# Editing a minibinder against a Sphaerotilaceae N-acetyltransferase

The target was an N-acetyltransferase from Sphaerotilaceae.

Target sequence: MNPPVQHNPDQNRFECSLQGALALCQYRRRDGGVDFVHTEVPEALSGQGVAAAMVRQALEWARSEGLSVRPLCSYVASYMRRHPETQDLLERGA

Starting binder: SQQQEERIERAIYELEDRNLERLVHRFKRALGPMSEETEERLYEIISRILNRFAEELRRRIAALQ

In silico complex, binder last:
């Protein structure tokens, strides 16, 4: 299933609006980088792959923008550990 | 204080991160082999539960102050 993911740059988040509920992946921009700070999937959408879909698109966006990533929420940190192709985005040092 | 808040947030993050992997590992063993798609859905389910737990804990700890 390919959940419909939208980027909402005005609110610094990726969203999935489905079945009358909203899932989100919130970020905060930094100079040359982005922090992924919160991932929330409401009960109605749980177990449908929406978190992975949002994070996949968020990391693709970060790559296209040349941004380094700090995964400050546990879901994104775990996702990047499980998907080695995303690890080159991790902010070096510090 | 800012330092105390940072220590609380780090403790909550470590709780979430450590338990996500532990719980997924345990249920992968209990459920047996699964597709990559099913495993990703398991991560999503467990992560949501831990996020709710962490939010409740954060609220209750804030109320102590």
């Amino acid at each position: 299933m390919n959940p419909p993911v939208q980027h909402n740059p005005d609110q610094n988040r990726f969203e999935c609006s489905l079945q009358g509920a909203l899932a989100l992946c919130q970020y905060r921009r930094r100079d040359g980088g982005v922090d992924f700070v919160h991932t929330e999937v409401p009960e109605a959408l749980s177990g449908q792959g929406v978190a992975a879909a949002m994070v996949r698109q968020a990391l693709e966006w970060a790559r296209s923008e040349g941004l380094s990533v700090r995964p400050l929420c546990s879901y994104v940190a775990s996702y990047m550990r499980r998907h080695p192709e995303t690890q080159d985005l991790l902010e070096r040092g510090a | 204080s800012q330092q105390q808040e940072e220590r609380i947030e780090r403790a909550i993050y470590e709780l979430e991160d450590r338990n996500l992997e532990r719980l997924v590992h345990r249920f992968k063993r209990a459920l047996g082999p699964m597709s990559e798609e099913t495993e990703e859905r398991l991560y999503e389910i467990i992560s949501r539960i831990l996020n709710r737990f962490a939010e409740e804990l954060r609220r209750r700890i804030a109320a102590l102050q």

All structures were computed rather than measured, as was every verdict on whether an edit strengthened, weakened or preserved binding.

1. The variant with I to L at position 45 was predicted to bind less strongly than the starting design, which remained the incumbent. Binder I45 had rested against target G47, whereas the leucine variant could not be placed reliably. Glycine offers only backbone to pack against, so side-chain shape may have mattered.

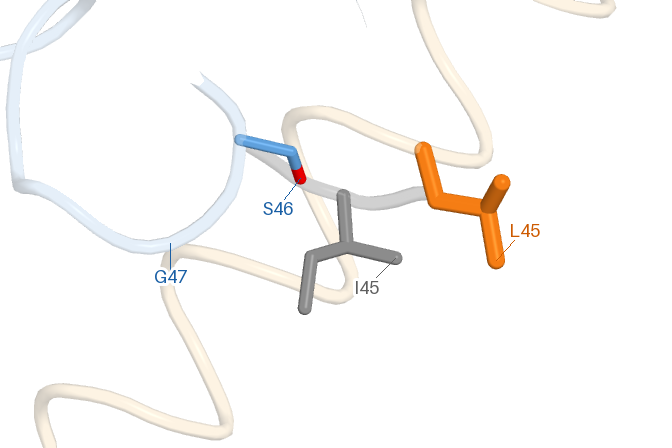
I to L at position 45, with the old side chain gray, the new one orange, and target S46 and G47 blue. Here and below, any dashes link polar atoms that lie close in one sampled model; some don't hold up in repeat predictions, and the text doesn't count them.

2. Introducing Y to F at position 13 and E to D at position 40 gave tighter predicted binding and a new incumbent. Without the hydroxyl, the ring still lay against target L72, C73 and S74. The shorter acid kept its salt bridge to target R82 but lost a hydrogen bond to target Y75. Neither edit could be credited alone.

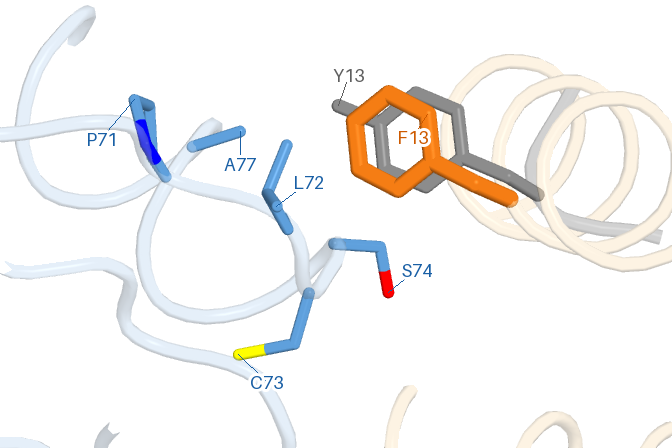
Y to F at position 13, beside target L72, C73 and S74.

3. With Y to H at position 43 and I to S at position 45, the modelled complex was weaker, and both edits were dropped. Histidine hydrogen-bonded to target S78 and R82 but gave up tyrosine's packing against target Y75. Serine lost the contact with target G47 and only grazed neighbouring S46. The new bonds apparently did not repay the lost packing.

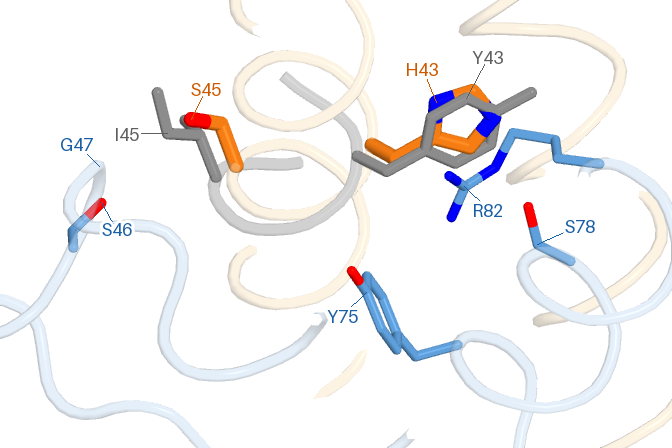
Y to H at position 43 and I to S at position 45, with target S46, G47, Y75, S78 and R82.

4. The variant with E to Y at position 16 and E to W at position 39 was predicted to bind far less strongly, and the incumbent stayed. The glutamates had only brushed target S74 and R82, respectively. Two bulky rings may have crowded the rim, but there was no dependable model to show it.

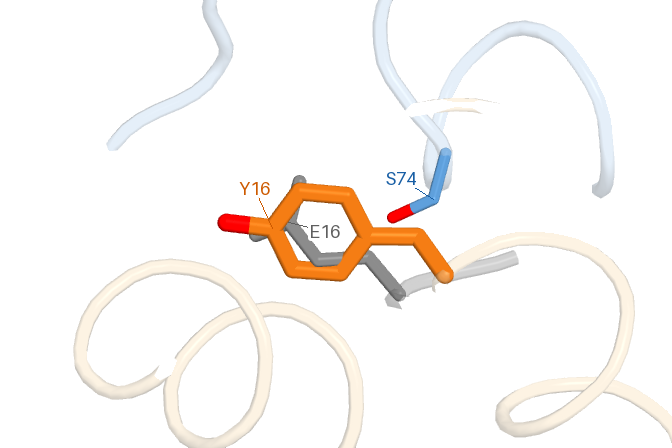
E to Y at position 16, near target S74.

5. Introducing N to K at position 19 and E to T at position 36 tightened predicted binding, and both were carried forward. Position 19 had no lasting target contact before or after, and threonine gave up a hydrogen bond to target H83. Binder R41 gained packing against target Q48, but the contacts did not clearly explain the improvement.

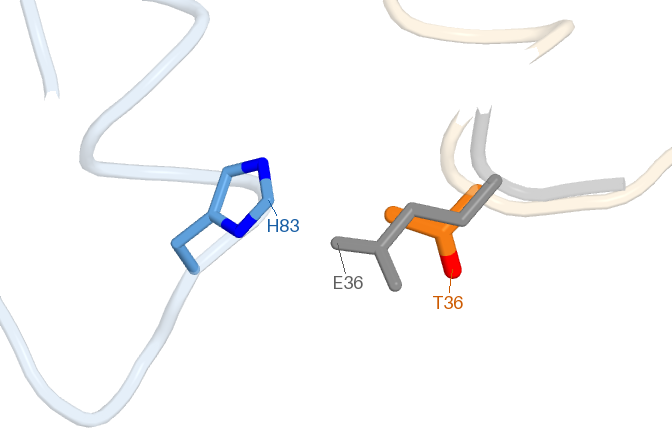
E to T at position 36, near target H83.

6. With E to W at position 39 and D to N at position 40, the computed complex was far weaker, so the incumbent stood. Both acids had contacted target R82, with binder D40 supplying a salt bridge that neutral asparagine cannot make. No reliable placement emerged, just as with the earlier tryptophan at 39, so either edit could have been responsible.

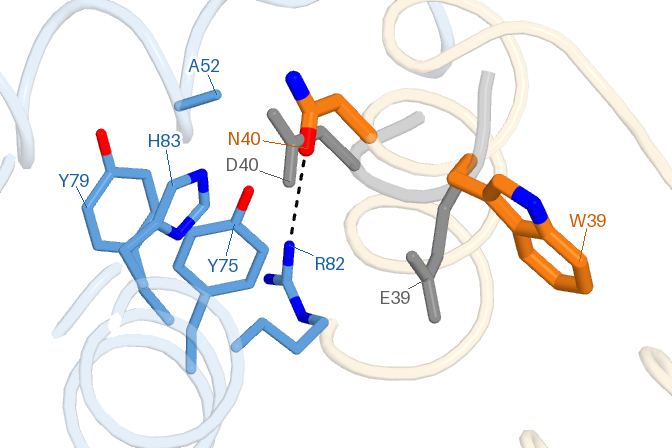
E to W at position 39 and D to N at position 40, with target A52, R82 and H83.

7. The variant with L to Q at position 20 was predicted to bind more strongly and became the incumbent. Glutamine preserved leucine's packing against target S74 and added a hydrogen bond to that residue's backbone. This lone edit suggested that an amide suited the polar spot better than a hydrocarbon did.

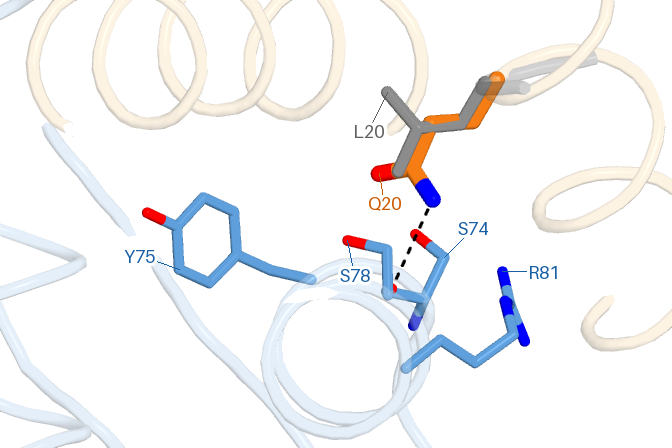
L to Q at position 20, beside target S74 and S78.

8. Introducing E to A at position 16 and D to E at position 40 gave much looser predicted binding, and neither was kept. Position 16 still only skimmed target S74. The longer acid retained the bridge to target R82 but left target A52, while binder E44 lost packing against target V41. The extra methylene may have nudged the helix, although the alanine could not be excluded.

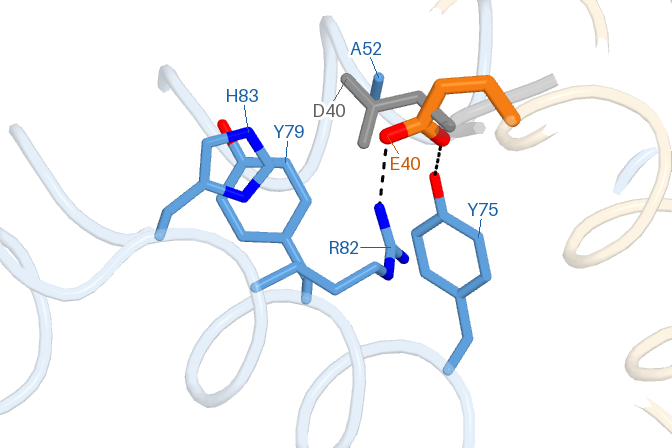
D to E at position 40, among target A52, Y75 and R82.

9. With E to Q at position 16 and Y to A at position 43, the modelled complex was tighter, and this variant took over as incumbent. Position 16 remained marginal. Alanine kept contact with target Y75 while releasing target S78 and R82, and binder Q20 and E21 both picked up target S78. Removing the ring perhaps let the first helix settle there, though the edits were not separated.

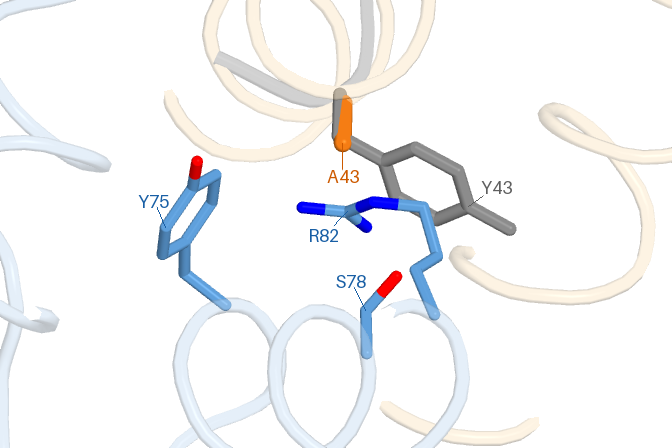
Y to A at position 43, with target Y75, S78 and R82.

10. The variant with R to V at position 48 and F to E at position 53 was predicted to bind about as strongly as the incumbent, which stayed. Arginine had bonded to the backbone of target V41 and paired with target E43, whereas valine packed against target V41 and S46. Binder R52 switched its salt bridge from target E40 to E43, possibly compensating. Position 53 never steadily engaged the target.

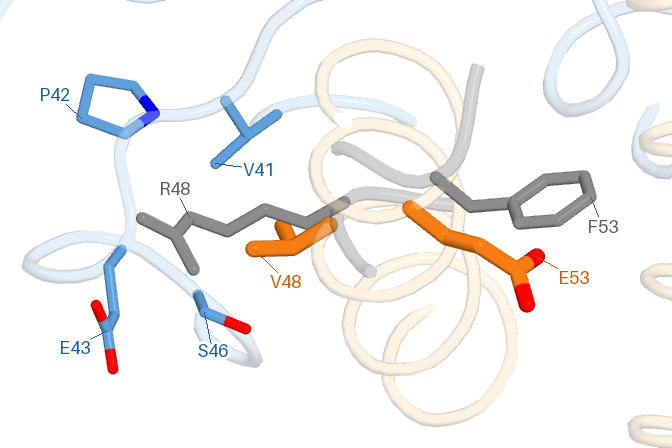
R to V at position 48 and F to E at position 53, with target V41, P42, E43 and S46.

11. Introducing F to Y at position 13 and E to R at position 39 loosened predicted binding, and the variant was set aside. Tyrosine added a hydrogen bond to the backbone of target P71, but binder Q20 lost its bond to target S74. Arginine hardly touched target R82, where glutamate had packed, so charge repulsion may have contributed.

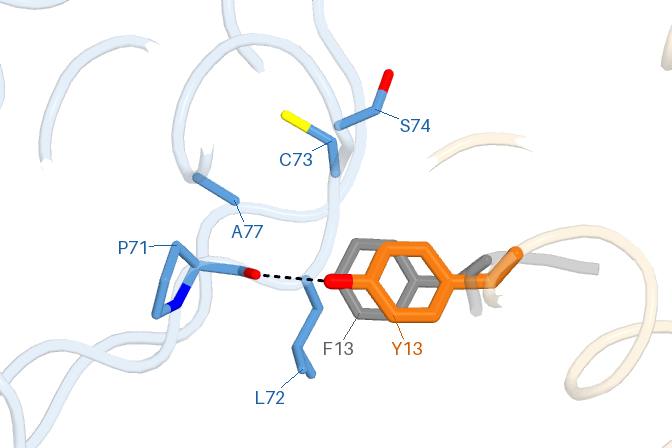
F to Y at position 13, beside target P71, L72 and C73.

12. With R to H at position 41 and N to Y at position 51, the predicted complex was far weaker, and both were discarded. Histidine still reached target G47 but no longer Q48. Tyrosine lay against target H38, giving up asparagine's hydrogen bonds to target E40 and the backbone of target T39. Either loss could have been costly.

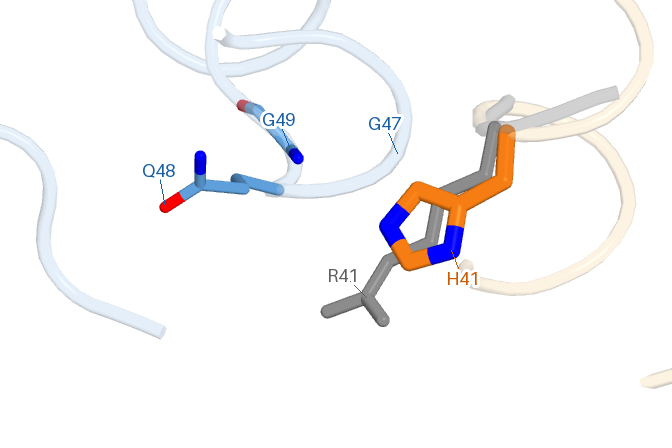
R to H at position 41, near target G47, Q48 and G49.

13. The variant with E to Q at position 21 was expected to bind about as well as the incumbent and was not adopted. Glutamine still leaned on target R81 but lost the salt bridge to it and the hydrogen bond to target S78. Those bonds seemed dispensable, as polar contacts competing with water often are.

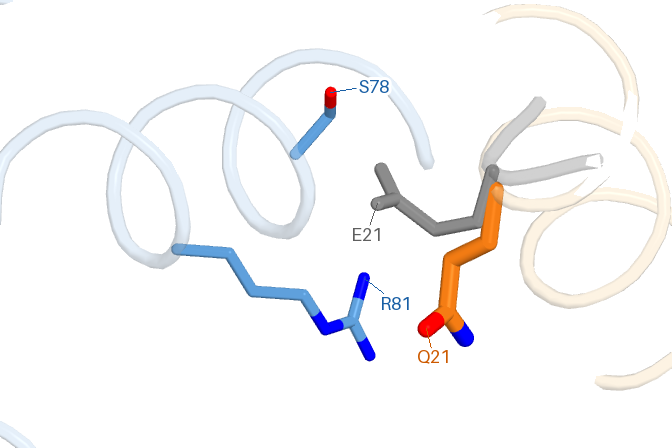
E to Q at position 21, with target S78 and R81.

14. Introducing E to Q at position 21 together with E to L at position 39 held predicted binding roughly steady, leaving the incumbent in place. Glutamine behaved as before, and leucine packed against target R82 as glutamate had. Position 39 therefore did not appear to need a negative charge.

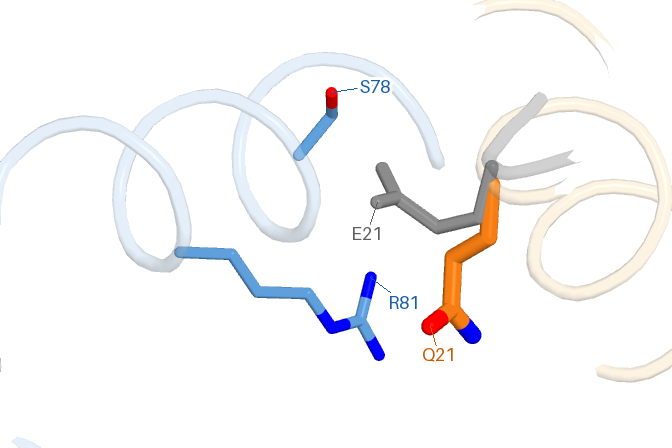
E to Q at position 21 in this variant, beside target S78 and R81.

15. With Q to E at position 3, the computed complex was essentially no different, and the edit was not kept. Neither side chain made a persistent target contact, which probably explained the indifference.

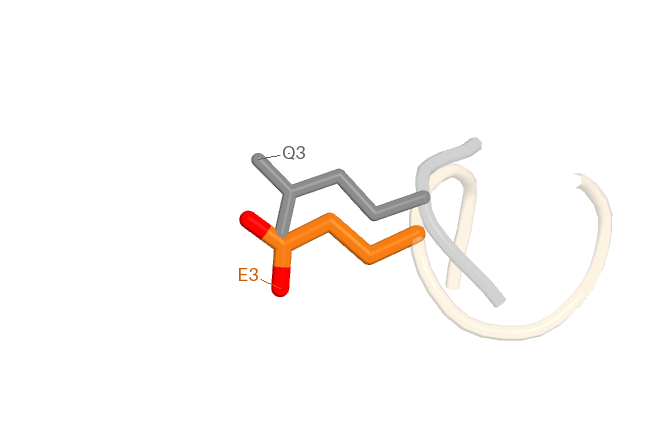
Q to E at position 3, with no target residue near enough to draw.

16. The variant with D to Y at position 40 and A to N at position 43 was predicted to bind far less strongly and was dropped. Aspartate had engaged target A52, Y75, R82 and H83, and alanine had sat against target Y75. The variant found no trustworthy placement, plausibly because it removed a charge and added bulk where space was limited.

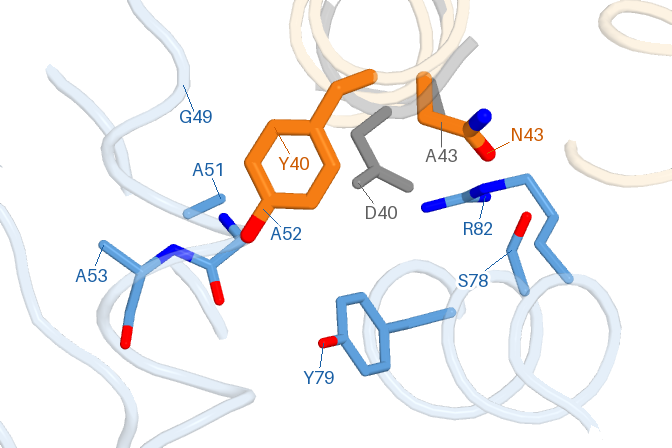
D to Y at position 40 and A to N at position 43, laid onto the incumbent's pose near target A52, Y79 and R82.

17. Introducing D to R at position 17 left predicted binding about level, so the incumbent remained. The salt bridge to target R81 disappeared, and arginine merely brushed target S74 and A77. Tolerance of a charge reversal again suggested that a single bridge to target R81 counted for little.

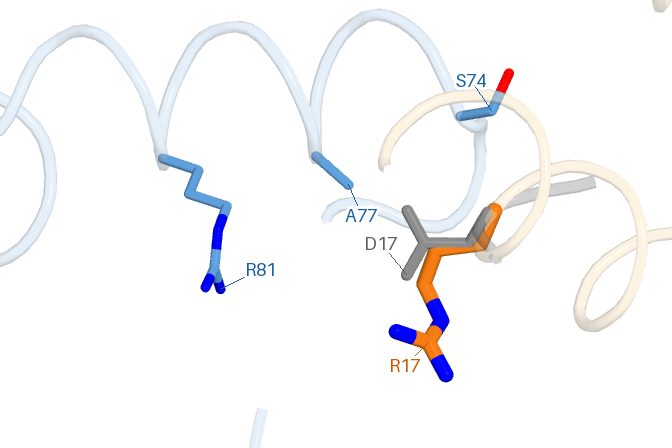
D to R at position 17, with target S74, A77 and R81.

18. With F to R at position 13 and N to T at position 51, the modelled complex was much weaker, and neither edit was retained. Arginine kept the ring's contact with target L72 but not C73, while threonine lost the hydrogen bonds to target T39 and E40. Binder R52 also lost its bridge to target E40. Either edit, or both, could have done the damage.

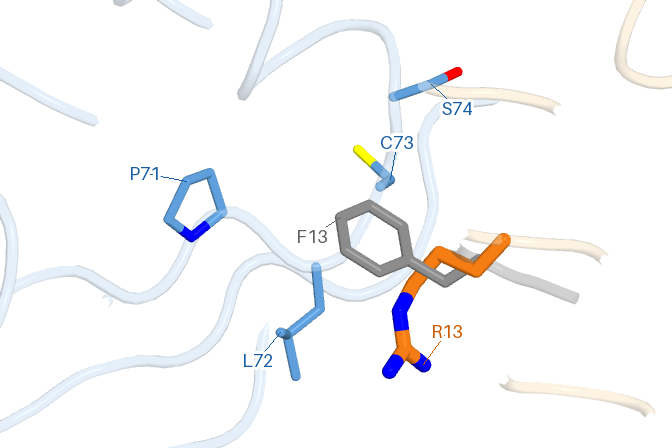
F to R at position 13, beside target L72, C73 and S74.

The best design overall was variant 9, which had a confidently modelled interface and was predicted to bind far better than the start.

Final binder: SQQQEERIERAIFELQDRKQERLVHRFKRALGPMSTETEDRLAEIISRILNRFAEELRRRIAALQ

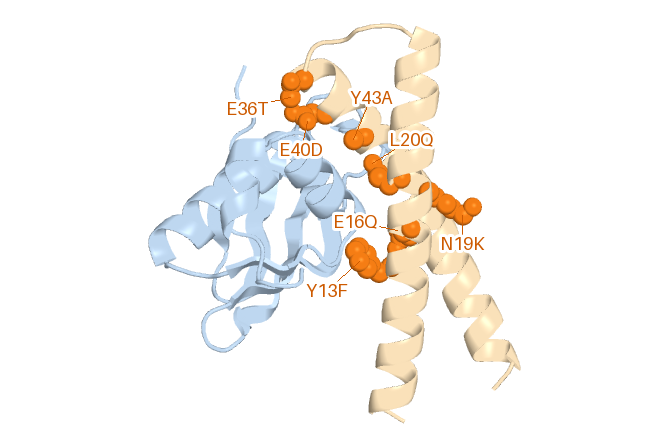
The final complex, with the target pale blue, the binder pale orange, and side chains that differ from the start as orange spheres.

The predictions favored an interface carried mainly by the binder's second helix. They preferred a short acid at 40 facing target R82, alanine at 43 against target Y75, and isoleucine at 45 over target G47. The best design also kept arginine at 41 along target G47 and Q48, and asparagine at 51 bonding to target T39 and E40. Of these positions, only 45 was edited alone. Binder E44 hydrogen-bonded to the backbone of target G47, Q48, V50 and A51 and looked like an anchor, but was never varied.

On the first helix, the predictions favored phenylalanine at 13 against target L72 and C73 and, on the cleaner evidence of a single edit, glutamine at 20 bonding to target S74. The charges at binder positions 17, 21 and 48 seemed negotiable. The models argued against leucine or serine at 45 and, from paired edits only, against tryptophan or arginine at 39 and the tested replacements for binder F13, D40 and N51.